The site on this DUF86 domain-containing protein asks an antibody to solve two chemical problems at once. Its mostly helical surface exposes aromatic and aliphatic side chains that need nonpolar cover, while closely spaced aspartates and arginines put almost any incoming charge near both a partner and a like charge.

Target sequence: MVNKDVDILFALYDIYDRNRDSILWFLEEFSANSYEEYKQKYHGVSKDRSHFIRVCGFFELSGTLIKRRLIHSDIYFDVFNPNPFWQKAKPIVDGMRHTRPYIYENFELLNEIKLKWSRKRTKNKK

Starting antibody Fv: VH: EVQLVQSGAEVKKPGSSVKVSCKASGGNFLVAFFSWVRQAPGQGLEWMGGIFVRPRAANYAQKFQGRVTITADESTSTAYMELSSLRSEDTAVYYCARESTDVFASGSISWGQGTLVTVSS VL: NFMLTQPHSVSESPGKTVTISCTRSSGSIGSQRVYWYQQRPGSAPTTVIYRDDKRASGVPDRFSGSIDSSSNSASLTISGLKTEDEADYYCQSNKGITAERVFGGGTKLTVL

Computed backbone of the complex, before any changes:
Amino acid sequence: MVNKDVDILFALYDIYDRNRDSILWFLEEFSANSYEEYKQKYHGVSKDRSHFIRVCGFFELSGTLIKRRLIHSDIYFDVFNPNPFWQKAKPIVDGMRHTRPYIYENFELLNEIKLKWSRKRTKNKK
Amino acid sequence: EVQLVQSGAEVKKPGSSVKVSCKASGGNFLVAFFSWVRQAPGQGLEWMGGIFVRPRAANYAQKFQGRVTITADESTSTAYMELSSLRSEDTAVYYCARESTDVFASGSISWGQGTLVTVSS
Amino acid sequence: NFMLTQPHSVSESPGKTVTISCTRSSGSIGSQRVYWYQQRPGSAPTTVIYRDDKRASGVPDRFSGSIDSSSNSASLTISGLKTEDEADYYCQSNKGITAERVFGGGTKLTVL
Repeated sequence: MVNKDVDILFALYDIYDRNRDSILWFLEEFSANSYEEYKQKYHGVSKDRSHFIRVCGFFELSGTLIKRRLIHSDIYFDVFNPNPFWQKAKPIVDGMRHTRPYIYENFELLNEIKLKWSRKRTKNKK
Repeated sequence: EVQLVQSGAEVKKPGSSVKVSCKASGGNFLVAFFSWVRQAPGQGLEWMGGIFVRPRAANYAQKFQGRVTITADESTSTAYMELSSLRSEDTAVYYCARESTDVFASGSISWGQGTLVTVSS
Repeated sequence: NFMLTQPHSVSESPGKTVTISCTRSSGSIGSQRVYWYQQRPGSAPTTVIYRDDKRASGVPDRFSGSIDSSSNSASLTISGLKTEDEADYYCQSNKGITAERVFGGGTKLTVL
């Protein structure tokens, strides 16, 4: 578990940390529960819409890397947790999919893999 | 406030190894990135490598690749740096530095007091 | 690969303002976060500025950090200089996709 996985982990953390303001905004300030509400609250090319895109894009990249087996799930999920982000993103993404049916599919997959991974760890600790 | 306390000064012969410890108190040890940074007499700061405590993922500066090993012991909340094949040029003060990987934490860097390693025949 | 270049030394009188530059040789200064550390003689470094412009706990408001994309540099500005500010100052940034941390050469600040 050396080399490539470690290099990718460090690169992902660097991207995550560079987007810290977007991450904090997403967790603490984002408050839309549908795509229509999202469009009304966060206009076009706004700073807030940019925050949403950066966060979703980060986890979409993560999901792609996990799906392609370019980073091991154990090493990734020890550092990153997509679940609270997907919970907030899902209603917006559901609406976006009416016109872009595959948008953020790897972010969704990443969340599903994380839930499965968490259940296995809870089981093993018992 | 995270506090980092390092092991004491060491005098070593060329060709030997040194292992410096960095014990952390306060903060969440598991949600942390530890760096090791050295400073030769009269010189600047030089990054040697670092580790995500969990999952124990370490990376090293190219200059030190193959000679340095960085580890973390969760049970004692201690990070370690081991430098092998010591040379007189390795005489320096070795610092540990810690940052939280928690997005809600400040992101400020905590520094240990430093450990003088003297390499002489 | 890149270097961070700082002036070797700067000096200024108490009460005045000094700016210490940190110029990145290749790639954008804005692509990675910049940190500033203070080191008094015989002491460990302490963090003054983290993530470009955020003051560490206990650091006075007269310390500020900034980024200038046009000169590809970061700056540490200390206003209302005090004799206690006399120290070595280091900037630090990361190599982006690689994990390596890069330090500037350091700047000795003298308060005359």

All structures and outcomes here are computed rather than measured, so each binding effect is a prediction. Numbering is sequential along each chain. Antibody residues are marked heavy-chain or light-chain, and all others belong to the target. Each mutant is made from and compared with the incumbent, the best design at that point.

Asparagine in place of light-chain Arg33, with leucine in place of light-chain Gly96, is predicted to enhance affinity for the target. The arginine hydrogen-bonds to the backbone of target Arg18, whereas the asparagine bonds to both Asp17 and Arg18. The leucine covers target Ala11 and Ile15 where glycine offers almost no contact, and light-chain Asn94 and Arg101 gain polar interactions with target Asp14. Either substitution could be responsible, and both are carried forward.

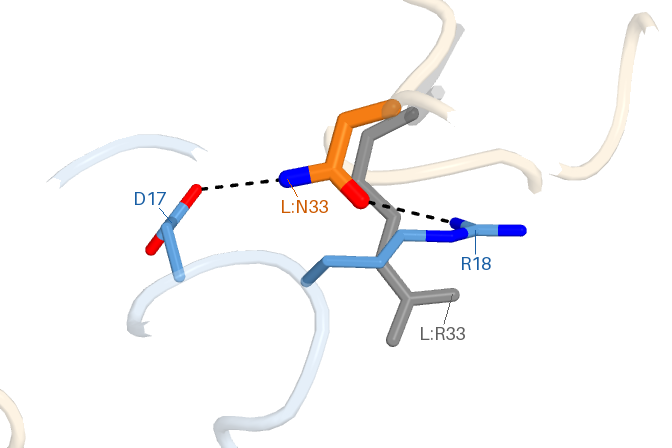
Asparagine (new side chain, orange) in place of light-chain Arg33 (old side chain, gray), with target Asp17 and Arg18 (blue). Throughout, dashed lines are the polar contacts of just the one model drawn; the text follows the consensus of the predictions, so the two can differ.

Tyrosine in place of light-chain Asn33 is expected to weaken the complex. The ring lies against target Asp17 and Arg18 and bonds to the Asp17 backbone, but the hydrogen bond to Arg18 disappears. Added bulk seems a poor exchange for that bond.

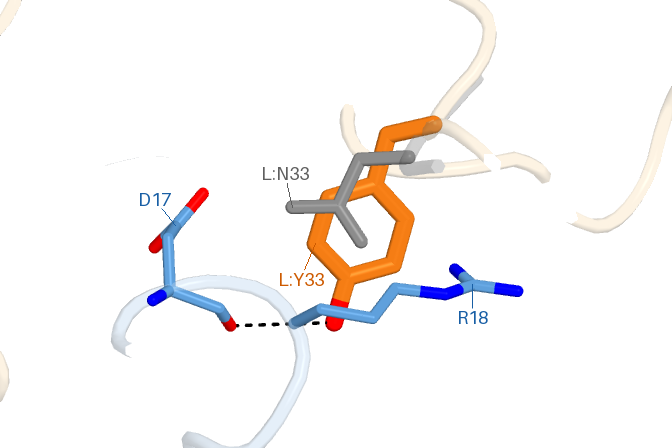
Tyrosine in place of light-chain Asn33, with target Asp17 and Arg18.

A mutant with tyrosine in place of heavy-chain Val103 and histidines in place of light-chain Asn33 and Lys54 compromises predicted affinity. The valine rests against target Tyr16, Arg20, Ile23 and Leu24, with its backbone bonded to Arg20. The tyrosine shifts toward Phe80, Asn81 and Phe85 and gives up that bond, a plausible cost. Light-chain His33 bonds only to target backbone, while light-chain position 54 stays peripheral. The individual effects cannot be separated.

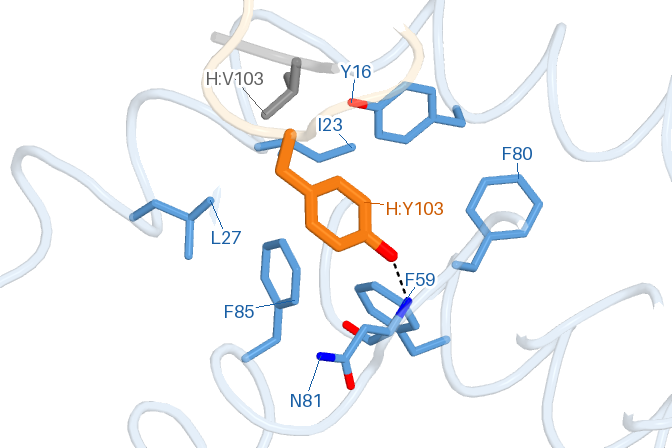
Tyrosine in place of heavy-chain Val103, with target residues including Tyr16, Leu27, Phe80, Asn81 and Phe85.

Tyrosine in place of light-chain Arg101 reduces computed affinity. The arginine forms a salt bridge with target Asp14, and the tyrosine finds no lasting contact, which suggests that the charge pair matters.

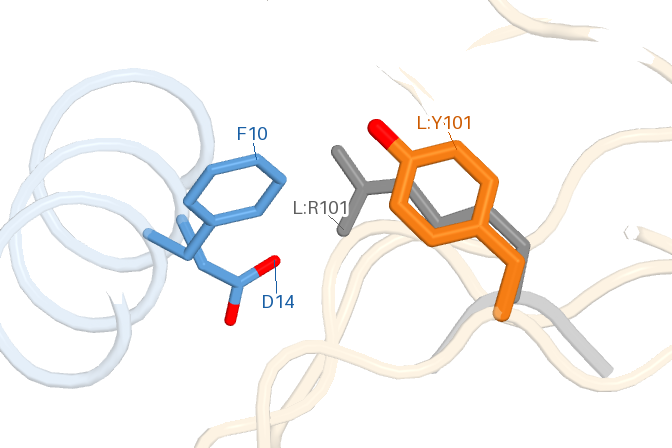
Tyrosine in place of light-chain Arg101, with target Phe10 and Asp14.

Threonine in place of heavy-chain Phe52, with tyrosines in place of heavy-chain Val103 and light-chain Gly30, is expected to weaken the complex greatly. In the incumbent, the phenylalanine covers target Leu9, Phe10 and Tyr13, and the valine and glycine backbones bond to Arg20 and Arg18, respectively. The mutant cannot be placed reliably on the target, so its contacts offer no explanation.

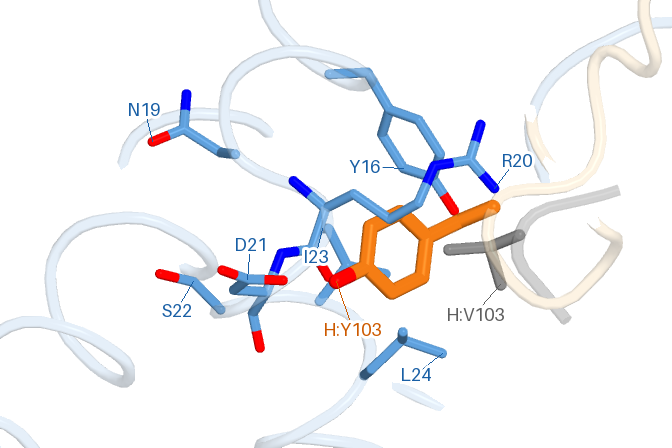
Tyrosine in place of heavy-chain Val103, with the mutant laid onto the incumbent's pose beside target residues including Tyr16, Arg20, Ile23 and Leu24.

Tryptophan in place of heavy-chain Phe52 severely compromises predicted affinity. The indole still meets target Leu9, Phe10 and Tyr13 and also reaches Val79, so the contacts alone do not explain the loss. The larger ring may fit this patch poorly despite touching more of it.

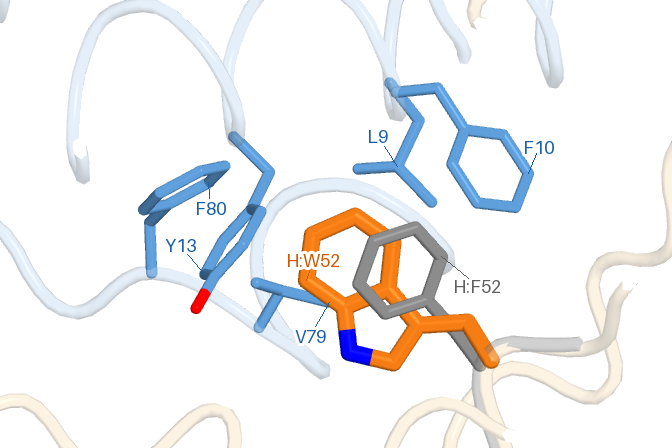
Tryptophan in place of heavy-chain Phe52, with target Leu9, Phe10, Tyr13, Val79 and Phe80.

Histidine in place of heavy-chain Arg54, with tryptophan in place of light-chain Gln32, reduces modelled affinity. A salt bridge to target Asp78 becomes a hydrogen bond, while the tryptophan lies on Asp14 and Ile15 where glutamine only grazes the surface. The cost could come from losing the charge pair or from covering a carboxylate with a large ring.

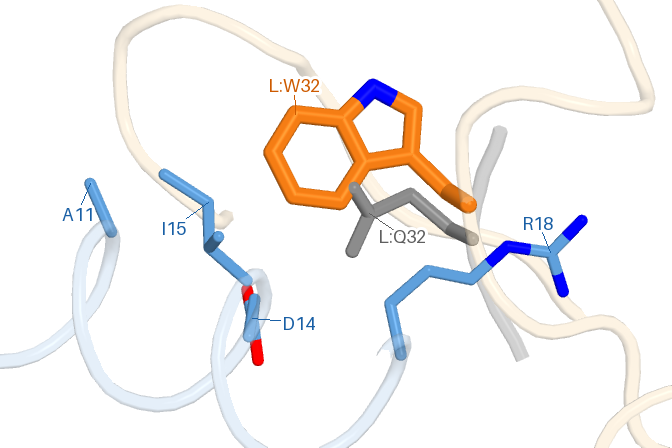
Tryptophan in place of light-chain Gln32, with target Ala11, Asp14, Ile15 and Arg18.

Valine in place of heavy-chain Phe52, tyrosine in place of heavy-chain Arg54 and glutamine in place of heavy-chain Val103 are together expected to weaken the complex greatly. They alter both the nonpolar contacts around target Phe10 and Ile23 and the partner of Asp78. The resulting binding geometry is too uncertain to assign a cause.

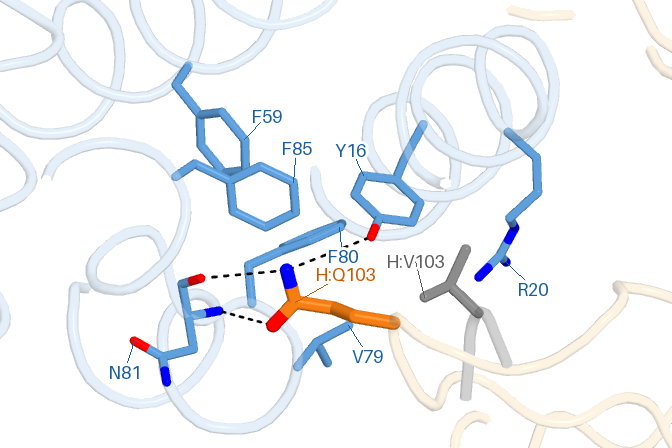
Glutamine in place of heavy-chain Val103, with target residues including Tyr16, Arg20, Phe80 and Asn81.

Isoleucine in place of heavy-chain Phe33 strongly boosts predicted affinity. The phenylalanine contacts only target Phe10, whereas the isoleucine meets Phe10 and Tyr13, and heavy-chain Phe52 now reaches target Val79. The smaller, branched side chain probably lets this hydrophobic cluster settle more closely, outweighing the hydrogen bonds lost from heavy-chain Asn59 and Glu99. This mutant becomes the incumbent.

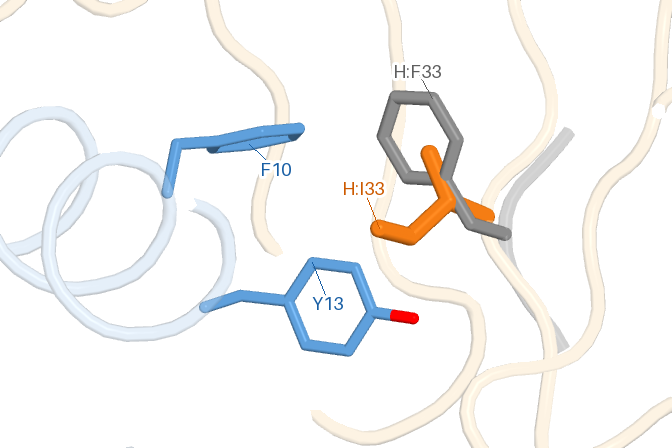
Isoleucine in place of heavy-chain Phe33, with target Phe10 and Tyr13.

Valine in place of heavy-chain Ser100, with tyrosine in place of light-chain Arg101, reduces computed affinity. The valine keeps the backbone hydrogen bond to target Tyr13 and adds one to Arg20, but the salt bridge to Asp14 is again lost. Because the tyrosine is unfavorable alone, it is the likelier cause, and the valine's effect remains unknown.

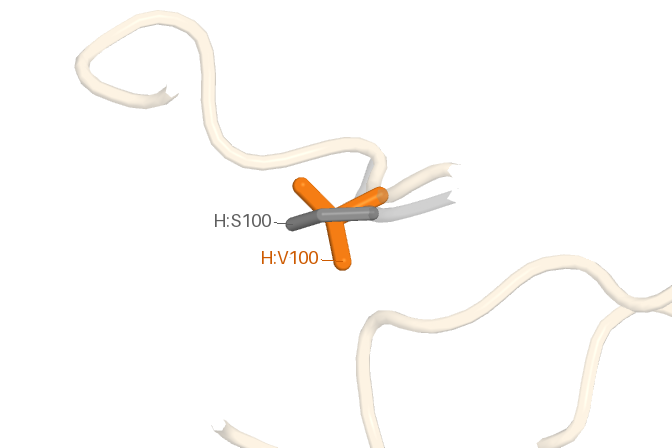
Valine in place of heavy-chain Ser100, with no target residue close enough to be drawn.

Methionine in place of heavy-chain Asn59, with glutamate in place of light-chain Arg51, is expected to weaken the complex. The methionine retains contact with target Phe10 and adds Asp7. The charge reversal trades a salt bridge with Asp21 for one with Arg20 and puts a carboxylate near both Asp17 and Asp21. Repulsion there may dominate, although the methionine could also contribute.

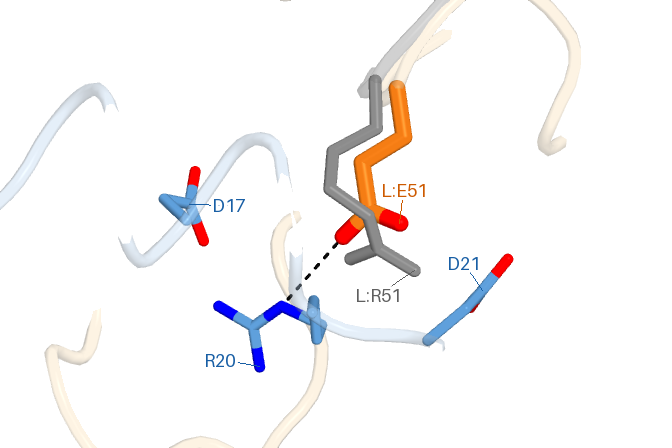
Glutamate in place of light-chain Arg51, with target Asp17, Arg20 and Asp21.

A mutant with lysine in place of heavy-chain Glu99 and aspartates in place of heavy-chain Gly107 and light-chain Lys95 boosts predicted affinity. The glutamate sits near the like-charged target Asp17, whereas the lysine forms a salt bridge with it and lies along Tyr13. Heavy-chain Asp107 pairs with target Arg20, which glycine scarcely reaches, and light-chain Asp95 makes no persistent contact. Better charge matching is the likely benefit, although each new bridging residue also has a like charge nearby. All three substitutions are carried forward.

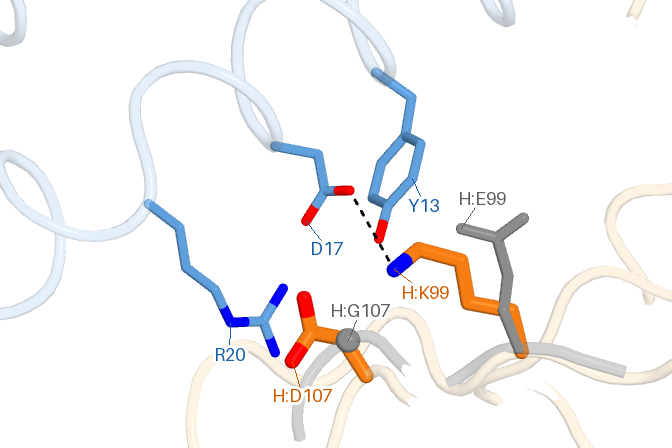
Lysine in place of heavy-chain Glu99 and aspartate in place of heavy-chain Gly107, with target Tyr13, Asp17 and Arg20.

Phenylalanine in place of heavy-chain Asn59, valine in place of heavy-chain Lys99 and tyrosine in place of light-chain Asn33 together reduce modelled affinity. The phenylalanine adds contact with target Asp7, but the valine loses the salt bridge to Asp17, and the tyrosine forfeits the hydrogen bonds to Asp17 and Arg18. These polar losses probably outweigh the added packing.

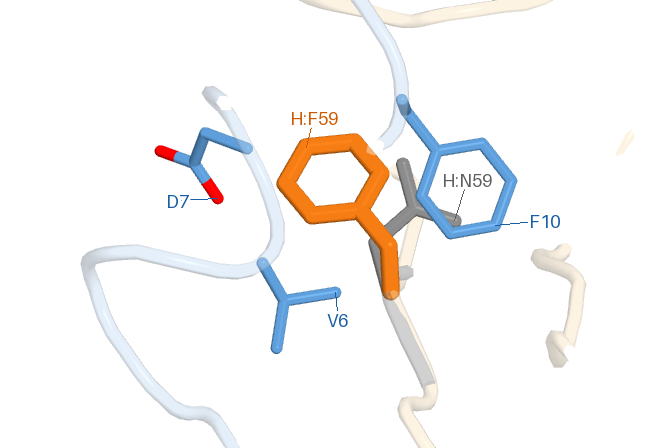
Phenylalanine in place of heavy-chain Asn59, with target Val6, Asp7 and Phe10.

Serine in place of light-chain Asn33 is expected to leave the strength of the complex essentially unchanged. It keeps a hydrogen bond to target Arg18 and loses the one to Asp17, which light-chain Tyr35 takes up. A small polar side chain thus appears sufficient. The incumbent retains asparagine.

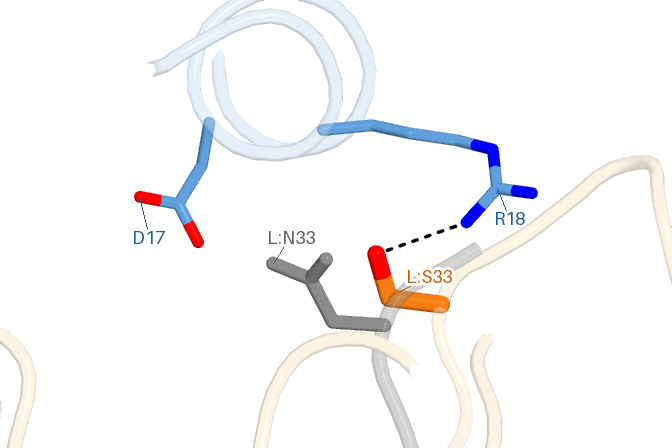
Serine in place of light-chain Asn33, with target Asp17 and Arg18.

Glycine in place of light-chain Arg51 spares predicted affinity. Removing the side chain eliminates a salt bridge with target Asp21 but also a close approach to the positive Arg20, and the two effects may roughly cancel. The arginine stays.

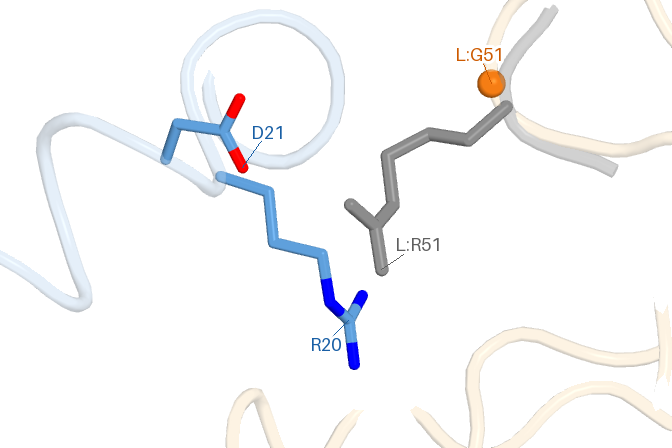
Glycine in place of light-chain Arg51, with target Arg20 and Asp21.

Leucine in place of heavy-chain Phe52, with glycines in place of heavy-chain Asp107 and light-chain Leu96, is about neutral with respect to computed affinity. The new leucine holds target Leu9, Phe10 and Val79 but not Tyr13, and the glycines give up the Arg20 salt bridge and the packing around Ile15. New contacts elsewhere, including hydrogen bonds to Asp17 and the Asp78 backbone, may compensate, or the lost ones may contribute little. The incumbent is kept.

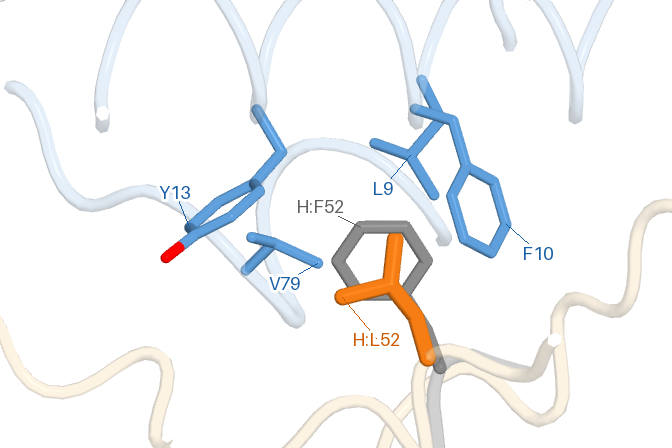
Leucine in place of heavy-chain Phe52, with target Leu9, Phe10, Tyr13 and Val79.

Aspartates in place of light-chain Asn94 and Leu96 are expected to weaken the complex. The first turns a neutral contact with target Asp14 into a like-charge pairing, and the second loses the leucine's packing against Ala11, Asp14 and Ile15. This acidic, partly nonpolar patch appears ill suited to further carboxylates.

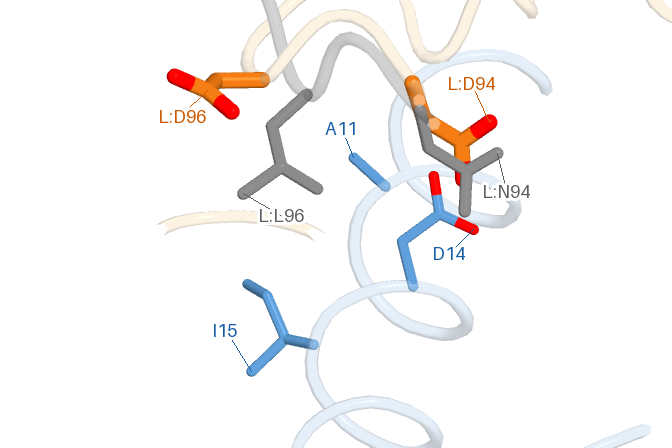
Aspartates in place of light-chain Asn94 and Leu96, with target Ala11, Asp14 and Ile15.

The best design overall carries heavy-chain Ile33, Lys99 and Asp107 with light-chain Asn33, Asp95 and Leu96. Its interface is modelled with confidence, and it is predicted to bind far better than the starting antibody.

Final sequence: VH: EVQLVQSGAEVKKPGSSVKVSCKASGGNFLVAIFSWVRQAPGQGLEWMGGIFVRPRAANYAQKFQGRVTITADESTSTAYMELSSLRSEDTAVYYCARKSTDVFASDSISWGQGTLVTVSS VL: NFMLTQPHSVSESPGKTVTISCTRSSGSIGSQNVYWYQQRPGSAPTTVIYRDDKRASGVPDRFSGSIDSSSNSASLTISGLKTEDEADYYCQSNDLITAERVFGGGTKLTVL

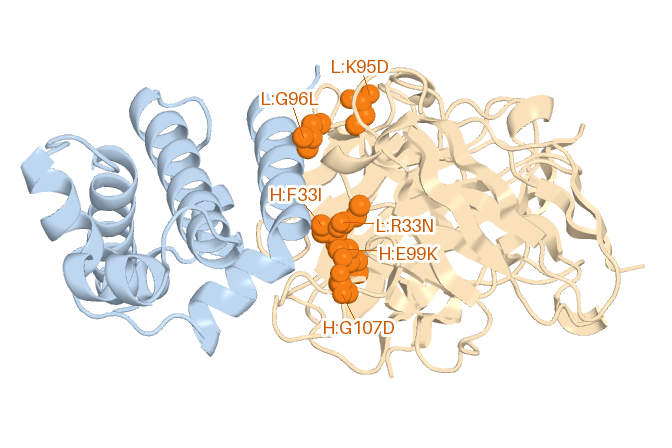
The whole final complex, with the target in pale blue, the antibody in pale orange and the side chains that differ from the start as orange spheres.

The predictions favor moderately sized hydrophobic side chains over target Leu9, Phe10, Tyr13 and Val79. Isoleucine at heavy-chain position 33 gives the clearest single gain. Heavy-chain position 52 suits phenylalanine and tolerates leucine in one combination, but disfavors tryptophan. Heavy-chain Val103 and Phe104 cover the patch around target Leu24, and the surrounding loop backbone bonds to Arg20. Every mutant replacing that valine fares worse, though none isolates it.

Across the charged surface, the predictions favor light-chain Arg101 against target Asp14, a small hydrogen-bonding residue at light-chain position 33 beside target Arg18 and, on evidence from combined substitutions, heavy-chain Lys99 against target Asp17. Light-chain Arg51 appears dispensable, and heavy-chain Asp107 and light-chain Leu96 may be as well. The features to avoid are carboxylates near target Asp14 and large aromatic rings that displace a salt bridge or hydrogen bond, even when they touch more of the target.